# Antibody Fv variants against a DUF493 domain-containing protein

Target, a DUF493 domain-containing protein from Verrucomicrobiota: MRELNQDELDQLFPAECHFKVICKDREGMEKDLNQSLEDIGLTGIVFQPRGRSAKGTYITFDLSMVVESHERMRAMDEAIRAVEGVRMLL

Starting Fv: VH: EVQLVESGGGLVQPGGSLKLSCAASGFTFSDYDMNWVRQAPGKGLEWVARIDSKSLDYDTYYADSVKDRFTISRDDSKNTAYLQMNNLKTEDTAVYYCARTFLSFVGEDFYWGQGTLVTVSS VL: QTVVTQEPSLTVSPGGTVTLTCGSSTGAVGDDNAANWVQQKPGQAPRGLIGSTTNRFSGTPARFSGSLLGGKAALTLSGVQPEDEAEYYCLLASVEEYVFGGGTKLTVL

Folding the sequences together gives this model.
Amino acid sequence: MRELNQDELDQLFPAECHFKVICKDREGMEKDLNQSLEDIGLTGIVFQPRGRSAKGTYITFDLSMVVESHERMRAMDEAIRAVEGVRMLL
Amino acid sequence: EVQLVESGGGLVQPGGSLKLSCAASGFTFSDYDMNWVRQAPGKGLEWVARIDSKSLDYDTYYADSVKDRFTISRDDSKNTAYLQMNNLKTEDTAVYYCARTFLSFVGEDFYWGQGTLVTVSS
Amino acid sequence: QTVVTQEPSLTVSPGGTVTLTCGSSTGAVGDDNAANWVQQKPGQAPRGLIGSTTNRFSGTPARFSGSLLGGKAALTLSGVQPEDEAEYYCLLASVEEYVFGGGTKLTVL
Repeated sequence: MRELNQDELDQLFPAECHFKVICKDREGMEKDLNQSLEDIGLTGIVFQPRGRSAKGTYITFDLSMVVESHERMRAMDEAIRAVEGVRMLL
Repeated sequence: EVQLVESGGGLVQPGGSLKLSCAASGFTFSDYDMNWVRQAPGKGLEWVARIDSKSLDYDTYYADSVKDRFTISRDDSKNTAYLQMNNLKTEDTAVYYCARTFLSFVGEDFYWGQGTLVTVSS
Repeated sequence: QTVVTQEPSLTVSPGGTVTLTCGSSTGAVGDDNAANWVQQKPGQAPRGLIGSTTNRFSGTPARFSGSLLGGKAALTLSGVQPEDEAEYYCLLASVEEYVFGGGTKLTVL
């Protein structure tokens, strides 16, 4: 697969996307995740808890949504990554 | 122009110690996990240790084979990661690479250094 | 301890298509981990190709693609070139551990 230009990337969207956010299990994490998306204009997003790591240090949240463009997906990634304690985005 | 440059390798006797350094440039060092990966002669890659980014409280993780003998650390003010290796054994002989990683759904470059050779022999 | 399993060796003709797989002893790839694919040619340092299971790193040729296939990570090379002859390692990354597979030696004949 070659690198895609912006027009080719936009043709992949809008798309139903399924994400996992794996992060420290701390008080306020879900609130901070929601706030990070609200700061870029996305409201009403449900982070569904799915379980904890073997040692209990990390929790996984699932979310599903229609993503309108690759630029929007990149903005979501940047916003969620900036939340203190986010370990992995899948 | 991301660069990772390992140093500090050499010849050491069993039971000895070495400290490896990984000097980084071209990116915001504190945002990334840093890893040491080794490759014994003629063998595959083996992950050795990870130190998390600043936002993950610099948590450290080790392979069982090096636990309690090796210590990973970092100094974000110097853009440098370290591997302190104590009580070295002949099976620790390998090329040691540092690598930065970050996992996200949009991806970024996964970068490796060129490696530094550690030889543990009598 | 997680074991990551890869085919020990595969052979493909120039211009052909080959798929390398990467399985985990703990379950399906993608639930709590992601695959990274690393290429190593003889006498050279490893080079990252694919991260987060599907994302090509900058400079990775378009003929390389990453995917999930039947609960395993997969690296597909379409239109294989002679210079693709190398060893390919899968790294499964989770929050608490990184584990390399044993590597697949790809021969281009």

The site spans a β-sheet, including the terminal strand from Arg87 to Leu90, and a helical face from His70 to Arg81. It mixes hydrophobic side chains with basic ones. Binder residues carry H: (heavy chain) or L: (light chain), and target residues have no prefix. Numbering is sequential along each chain and follows no antibody scheme.

All structures and outcomes in this ranked series are computed predictions, not measurements. Each mutant is compared with the parent, the best design up to that point.

## Mutant 1

H:p.Phe102Trp/L:p.Val95Met enlarges a phenylalanine resting on Arg81 and a valine contacting Ile22, Tyr58, Arg87 and Met88. The variant is predicted to bind about as well as the parent, which is retained. The tryptophan adds Val86 and Arg87, while the methionine gains Ser53 but leaves Met88. H:Asp52 loses its salt bridge to Arg87, so gains and losses may cancel.

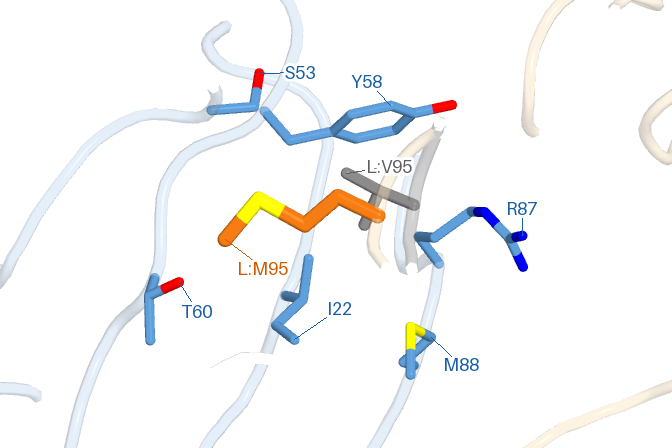
L:p.Val95Met near Ile22, Ser53 and Tyr58, with the old side chain gray, the new one orange and target residues blue. Dashes in these pictures mark polar contacts in a single prediction; a bond that most other predictions lack is treated as absent in the text.

## Mutant 2

H:p.Arg50Gln/H:p.Leu56Tyr replaces an arginine close to the like-charged Arg87 and a leucine lying against Lys24, Gly85 and Arg87. Our model suggests that the pair hinders recognition, and it is dropped. The mutant cannot be placed reliably on the target, so no contacts explain the result.

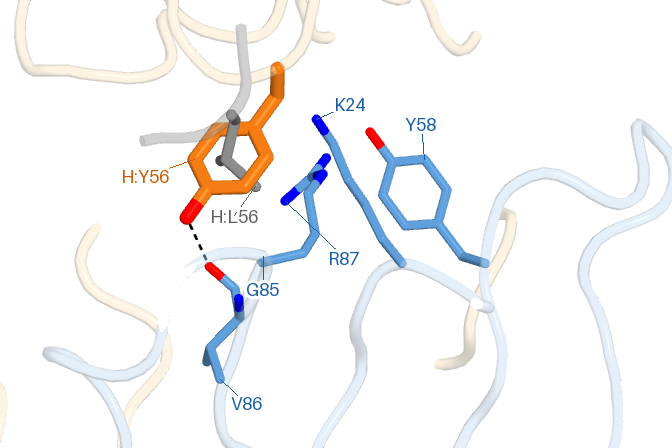
H:p.Leu56Tyr with Lys24, Gly85 and Arg87.

## Mutant 3

H:p.Arg50Lys changes only the arginine near Arg87. Predicted association seems to hold, and the parent stays. Lysine keeps a positive charge beside Arg87, presumably preserving any repulsion.

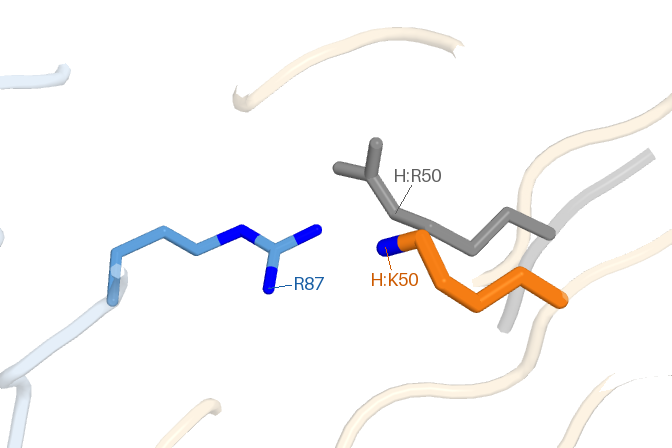
H:p.Arg50Lys beside Arg87.

## Mutant 4

H:p.Leu56Lys puts a charge where leucine meets Lys24, Gly85 and Arg87. When it is applied, modelled binding strengthens, and the mutant becomes the parent. The lysine lies along Arg87 and hydrogen-bonds to its backbone. Arg87 trades salt bridges with H:Asp33 and H:Asp52 for bridges with H:Asp57 and H:Asp59, and no longer sits near H:Arg50. The new bond and reduced repulsion may both help.

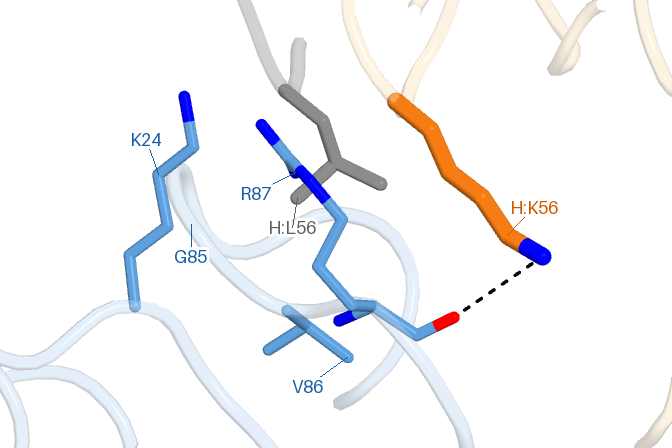
H:p.Leu56Lys with Lys24, Gly85 and Arg87.

## Mutant 5

L:p.Asp31Tyr/L:p.Glu96Phe removes two acids, one salt-bridged to Lys20 and the other hydrogen-bonded to Tyr58. Predicted affinity goes down, and neither is kept. The tyrosine reaches target Arg50 and the phenylalanine rests on Tyr58, but these contacts probably do not repay the lost polar bonds.

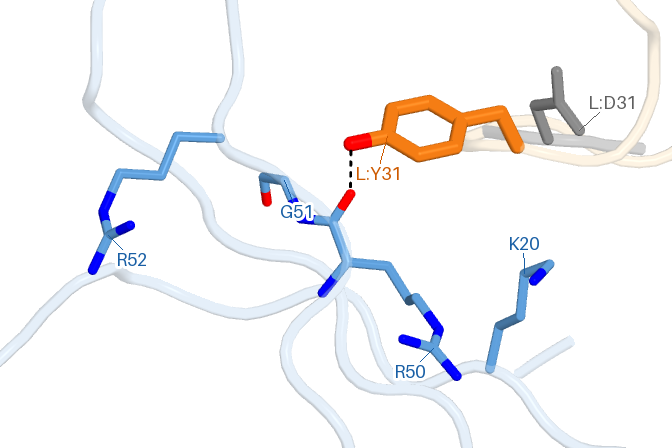
L:p.Asp31Tyr with target Lys20 and Arg50.

## Mutant 6

H:p.Lys56Leu/H:p.Leu103Tyr/H:p.Val106Gly alters residues touching, in order, Arg87, Met88, and the helix at Met73 and Arg74. The computed verdict is a loss, so the parent stands. The pose shifts, Arg87 returns to its earlier partners, the tyrosine stays on Met88, and the glycine leaves the helix. Losing the lysine or the valine could be responsible, but neither is isolated here.

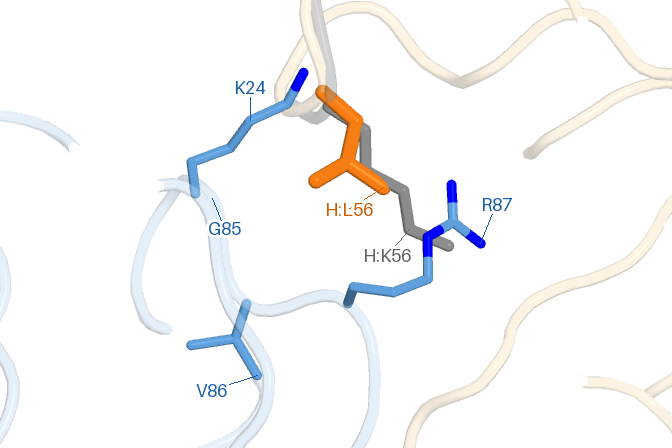
H:p.Lys56Leu near Lys24 and Arg87, with the old binder laid onto the new pose.

## Mutant 7

L:p.Ala34Val/L:p.Ala93Val enlarges two alanines that graze Met88, the first also brushing Leu90. The variant behaves as a compromised binder in the model and is set aside. L:Val34 settles on Leu90, but the hydrogen bonds from L:Gly30 to Lys20 and from L:Glu96 to Tyr58 disappear. The added bulk may displace the light-chain loops.

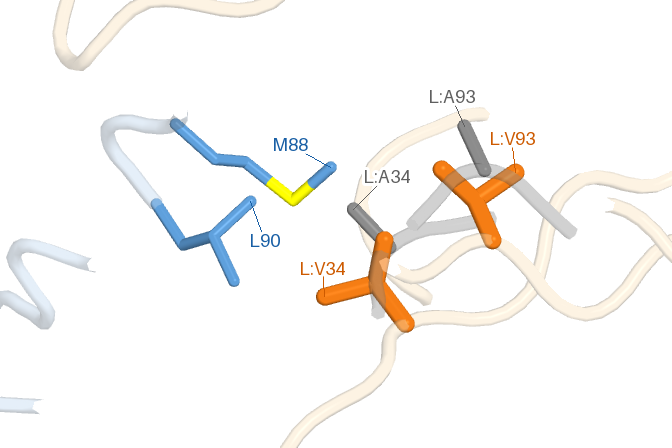
L:p.Ala34Val/L:p.Ala93Val with Met88 and Leu90.

## Mutant 8

H:p.Phe102Thr/H:p.Leu103Val shrinks the side chains on Arg81 and Met88. Our model suggests that recognition is essentially unaffected, and the parent remains. The valine still meets Met88, while the threonine has no stable partner, implying that the ring on Arg81 contributes little.

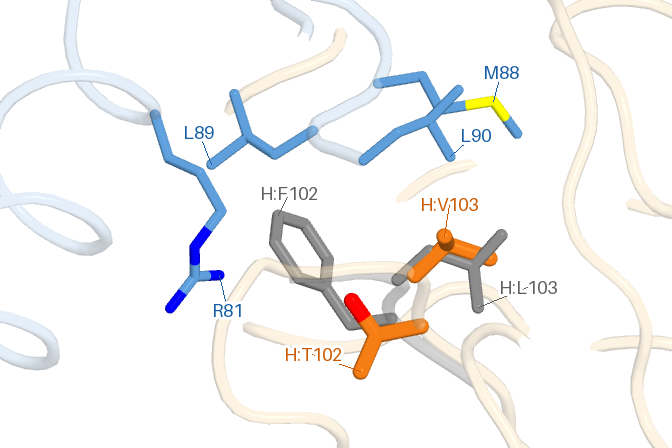
H:p.Phe102Thr/H:p.Leu103Val with Arg81 and Met88.

## Mutant 9

H:p.Thr101Ile/H:p.Leu103Val replaces a threonine with no lasting target contact and again shortens the leucine on Met88. Predicted association seems to improve, and both substitutions are carried forward. The backbone of H:Val103 now hydrogen-bonds to Arg81. H:Ile101 stays off the target and might act by shaping the loop, although its share is not isolated.

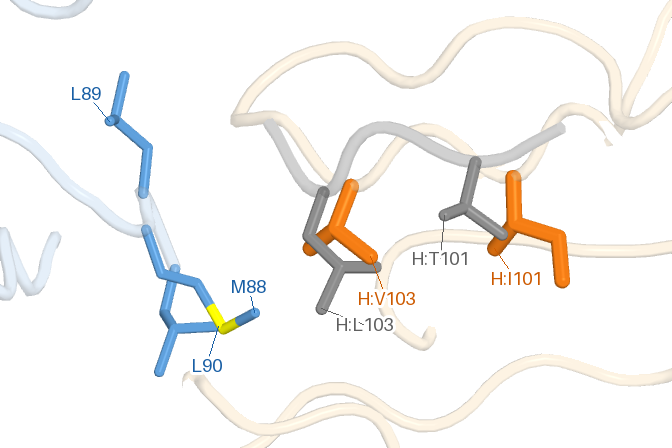
H:p.Thr101Ile/H:p.Leu103Val with Met88, Leu89 and Leu90.

## Mutant 10

H:p.Lys56Leu, now alone, replaces the lysine lying along Arg87. Binding is expected to weaken, so lysine is retained. The leucine covers Lys24, Gly85 and Arg87, but Arg87 leaves H:Asp57 and H:Asp59 and again approaches H:Arg50. This supports the inference that lysine gives Arg87 more favorable charged surroundings.

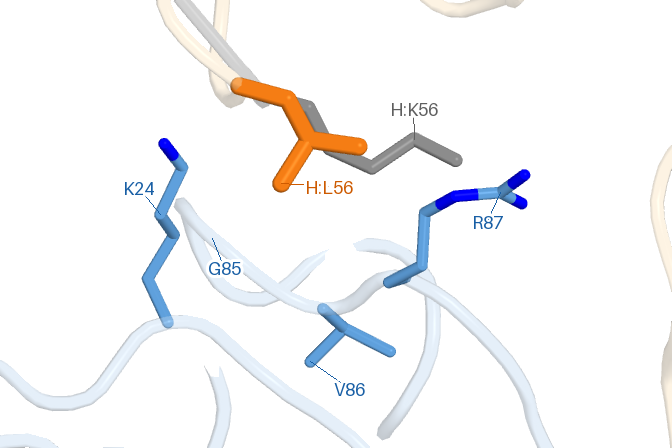
H:p.Lys56Leu near Gly85 and Arg87, with the old binder laid onto the new pose.

## Mutant 11

L:p.Asp32Gly/L:p.Ala93Met changes an aspartate at the fringe of Ile22 and Leu90 and an alanine just reaching Met88. Computed affinity goes down, and the pair is dropped. Both new residues remain marginal to the interface, so the contacts do not explain the decline.

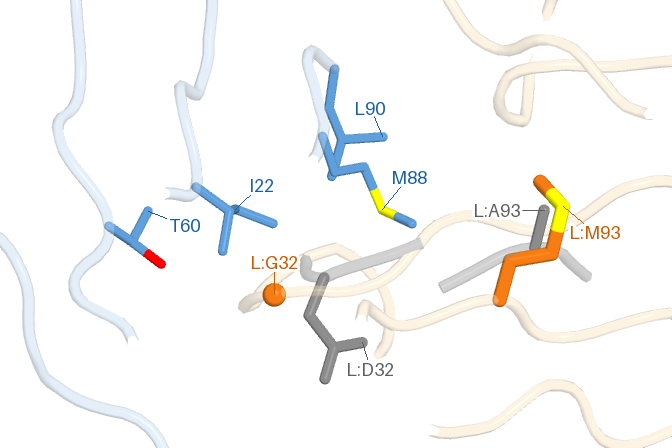
L:p.Asp32Gly/L:p.Ala93Met with Ile22, Met88 and Leu90.

## Mutant 12

H:p.Phe102Ala removes the ring resting on Arg81. The predicted verdict is neutral, leaving the parent in place. Alanine makes no persistent contact, which suggests, as in mutant 8, that this packing is dispensable.

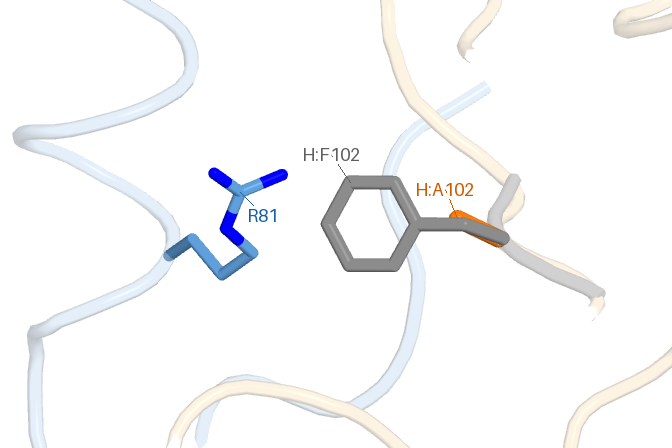
H:p.Phe102Ala beside Arg81.

## Mutant 13

H:p.Ser104Tyr enlarges a serine in light contact with Asp77, Arg81 and Leu89. The variant is predicted to be a severely compromised binder and is discarded. The tyrosine presses on Arg81 and Leu89, but the backbone hydrogen bonds from H:Val103 to Arg81 and from H:Phe105 to Asp77 are lost. A ring between helix and strand probably pushes the loop out of place.

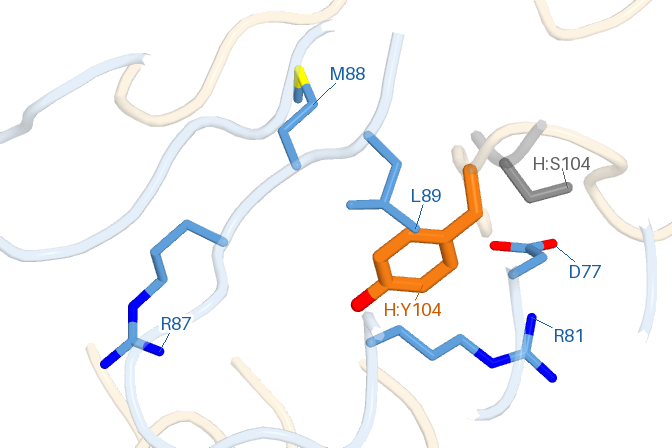
H:p.Ser104Tyr with Asp77, Arg81 and Leu89.

## Mutant 14

H:p.Val103Tyr/L:p.Asp32Val/L:p.Ala34Thr changes the valine whose backbone bonds to Arg81 and two residues that skim Leu90, the aspartate also brushing Ile22. Our model suggests that the combination enhances recognition, and it becomes the parent. H:Tyr103 keeps the bond and covers Met88 and Leu90, L:Val32 meets Arg52, and L:Thr34 rests on Leu90. Nearby, H:Ser104 forms a backbone-to-backbone hydrogen bond with Leu89, and H:Phe105 adds Val21 and Met76. Fuller burial of hydrophobic surface is the likely benefit of the set.

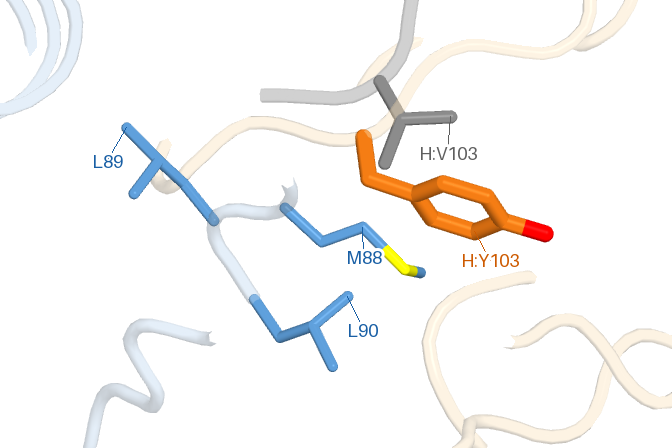
H:p.Val103Tyr with Met88, Leu89 and Leu90.

## Mutant 15

H:p.Asp59Glu lengthens an acid salt-bridged to Arg87. Modelled association seems to hold, and the parent is unchanged. The glutamate only grazes Arg87, so this particular bridge appears not to be essential.

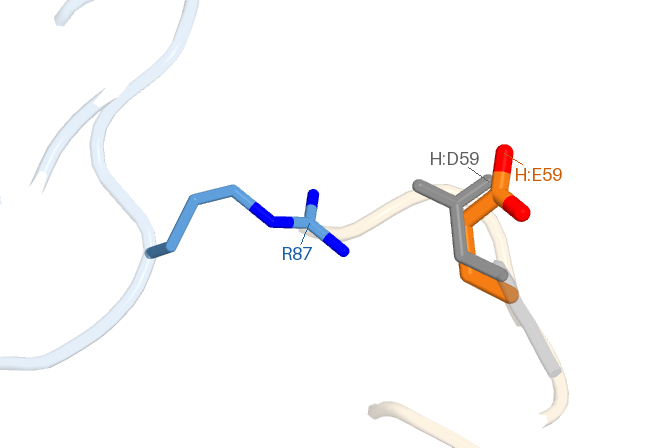
H:p.Asp59Glu beside Arg87.

## Mutant 16

H:p.Asp57Asn/H:p.Asp59Glu/L:p.Ala93Arg alters an aspartate now without a stable target partner, the aspartate bridging to Arg87, and the alanine bordering Met88. Binding is expected to weaken sharply, and the set is rejected. H:Glu59 bridges to Lys24 and Arg87 and the other two add no contacts, while H:Ser104 loses Leu89 and H:Phe105 loses Val21. Since the glutamate alone is tolerated, a bulky, charged L:Arg93 is a plausible cause, though the asparagine may contribute.

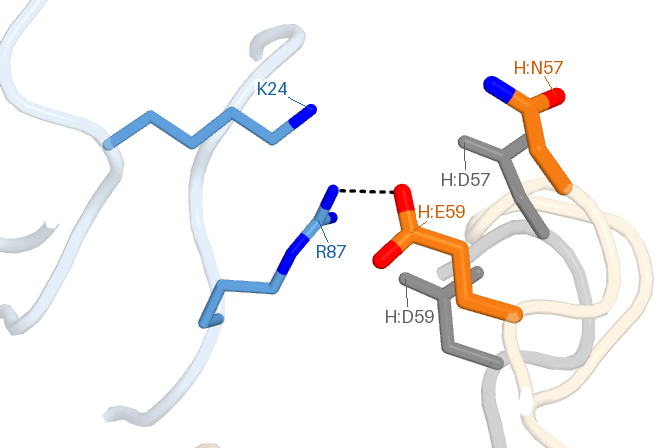
H:p.Asp57Asn/H:p.Asp59Glu with Lys24 and Arg87.

## Mutant 17

H:p.Tyr103Ile replaces the ring covering Met88 and Leu90. Predicted affinity goes down, so tyrosine stays. Isoleucine keeps the backbone bond to Arg81 but not the packing. H:Ser104 also loses Leu89, and H:Phe105 loses Val21 and Met76, suggesting that the ring helps seat its neighbors.

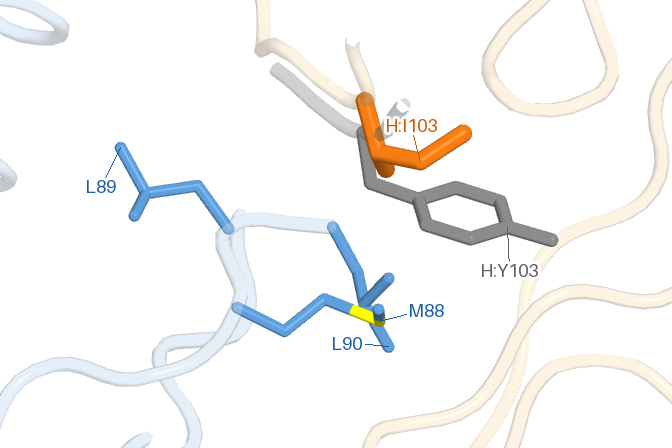
H:p.Tyr103Ile with Met88, Leu89 and Leu90.

## Mutant 18

H:p.Tyr103Val/H:p.Gly107Glu/L:p.Val32Asp changes the same tyrosine, a glycine without lasting contacts, and the valine on Arg52. The computed verdict is a large loss, and the parent stands. H:Val103 packs against Met88 alone, while H:Glu107 just reaches Arg74 and L:Asp32 skims Ile22 and Leu90. The heavy-chain loop loses contacts with Leu89, Met76 and His70. Poorer packing and two acids without target salt bridges may each contribute.

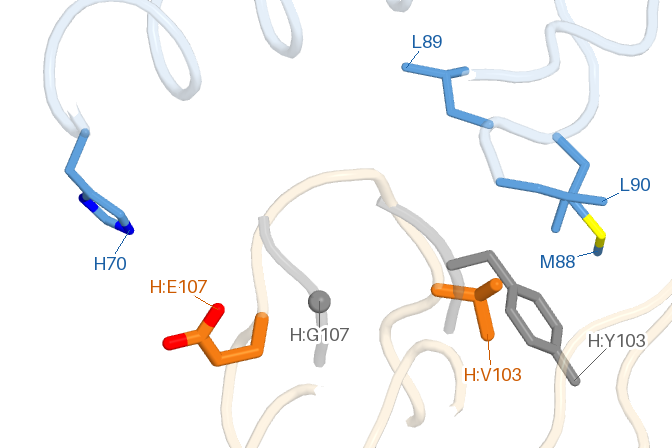
H:p.Tyr103Val/H:p.Gly107Glu with His70, Met88 and Leu90.

## Final design and what the predictions favor

Mutant 14 is the best design overall and is predicted to bind far better than the start. It carries H:p.Leu56Lys/H:p.Thr101Ile/H:p.Leu103Tyr/L:p.Asp32Val/L:p.Ala34Thr.

Final Fv: VH: EVQLVESGGGLVQPGGSLKLSCAASGFTFSDYDMNWVRQAPGKGLEWVARIDSKSKDYDTYYADSVKDRFTISRDDSKNTAYLQMNNLKTEDTAVYYCARIFYSFVGEDFYWGQGTLVTVSS VL: QTVVTQEPSLTVSPGGTVTLTCGSSTGAVGDVNTANWVQQKPGQAPRGLIGSTTNRFSGTPARFSGSLLGGKAALTLSGVQPEDEAEYYCLLASVEEYVFGGGTKLTVL

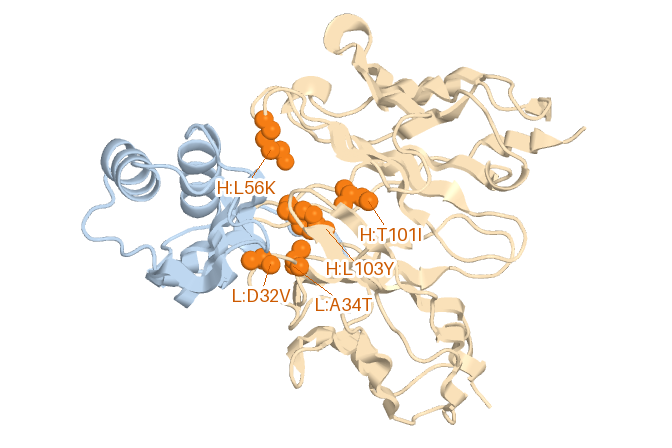
The final complex, with the target pale blue, the binder pale orange and side chains that differ from the start as orange spheres.

The predictions favor a CDR-H3 loop seated between the helix and the terminal strand, with backbone hydrogen bonds to Asp77, Arg81 and Leu89. It does best with an aromatic H:Tyr103 over Met88 and Leu90 and a small H:Ser104. H:Phe105 and H:Val106 supply hydrophobic packing, although neither is varied alone, whereas H:Phe102 tolerates replacement.

At Arg87, lysine is preferred to leucine at H:56. The favored light chain keeps the acids L:Asp31 and L:Glu96 and places compact side chains at L:32, L:34 and L:95, though this evidence comes only from combined substitutions, as does that for H:Ile101.

The clearest change to avoid is a large ring at H:104. Every mutant that enlarges L:Ala93 also ranks lower, always alongside other substitutions. On this target, added bulk appears useful only where it preserves the surrounding backbone hydrogen bonds.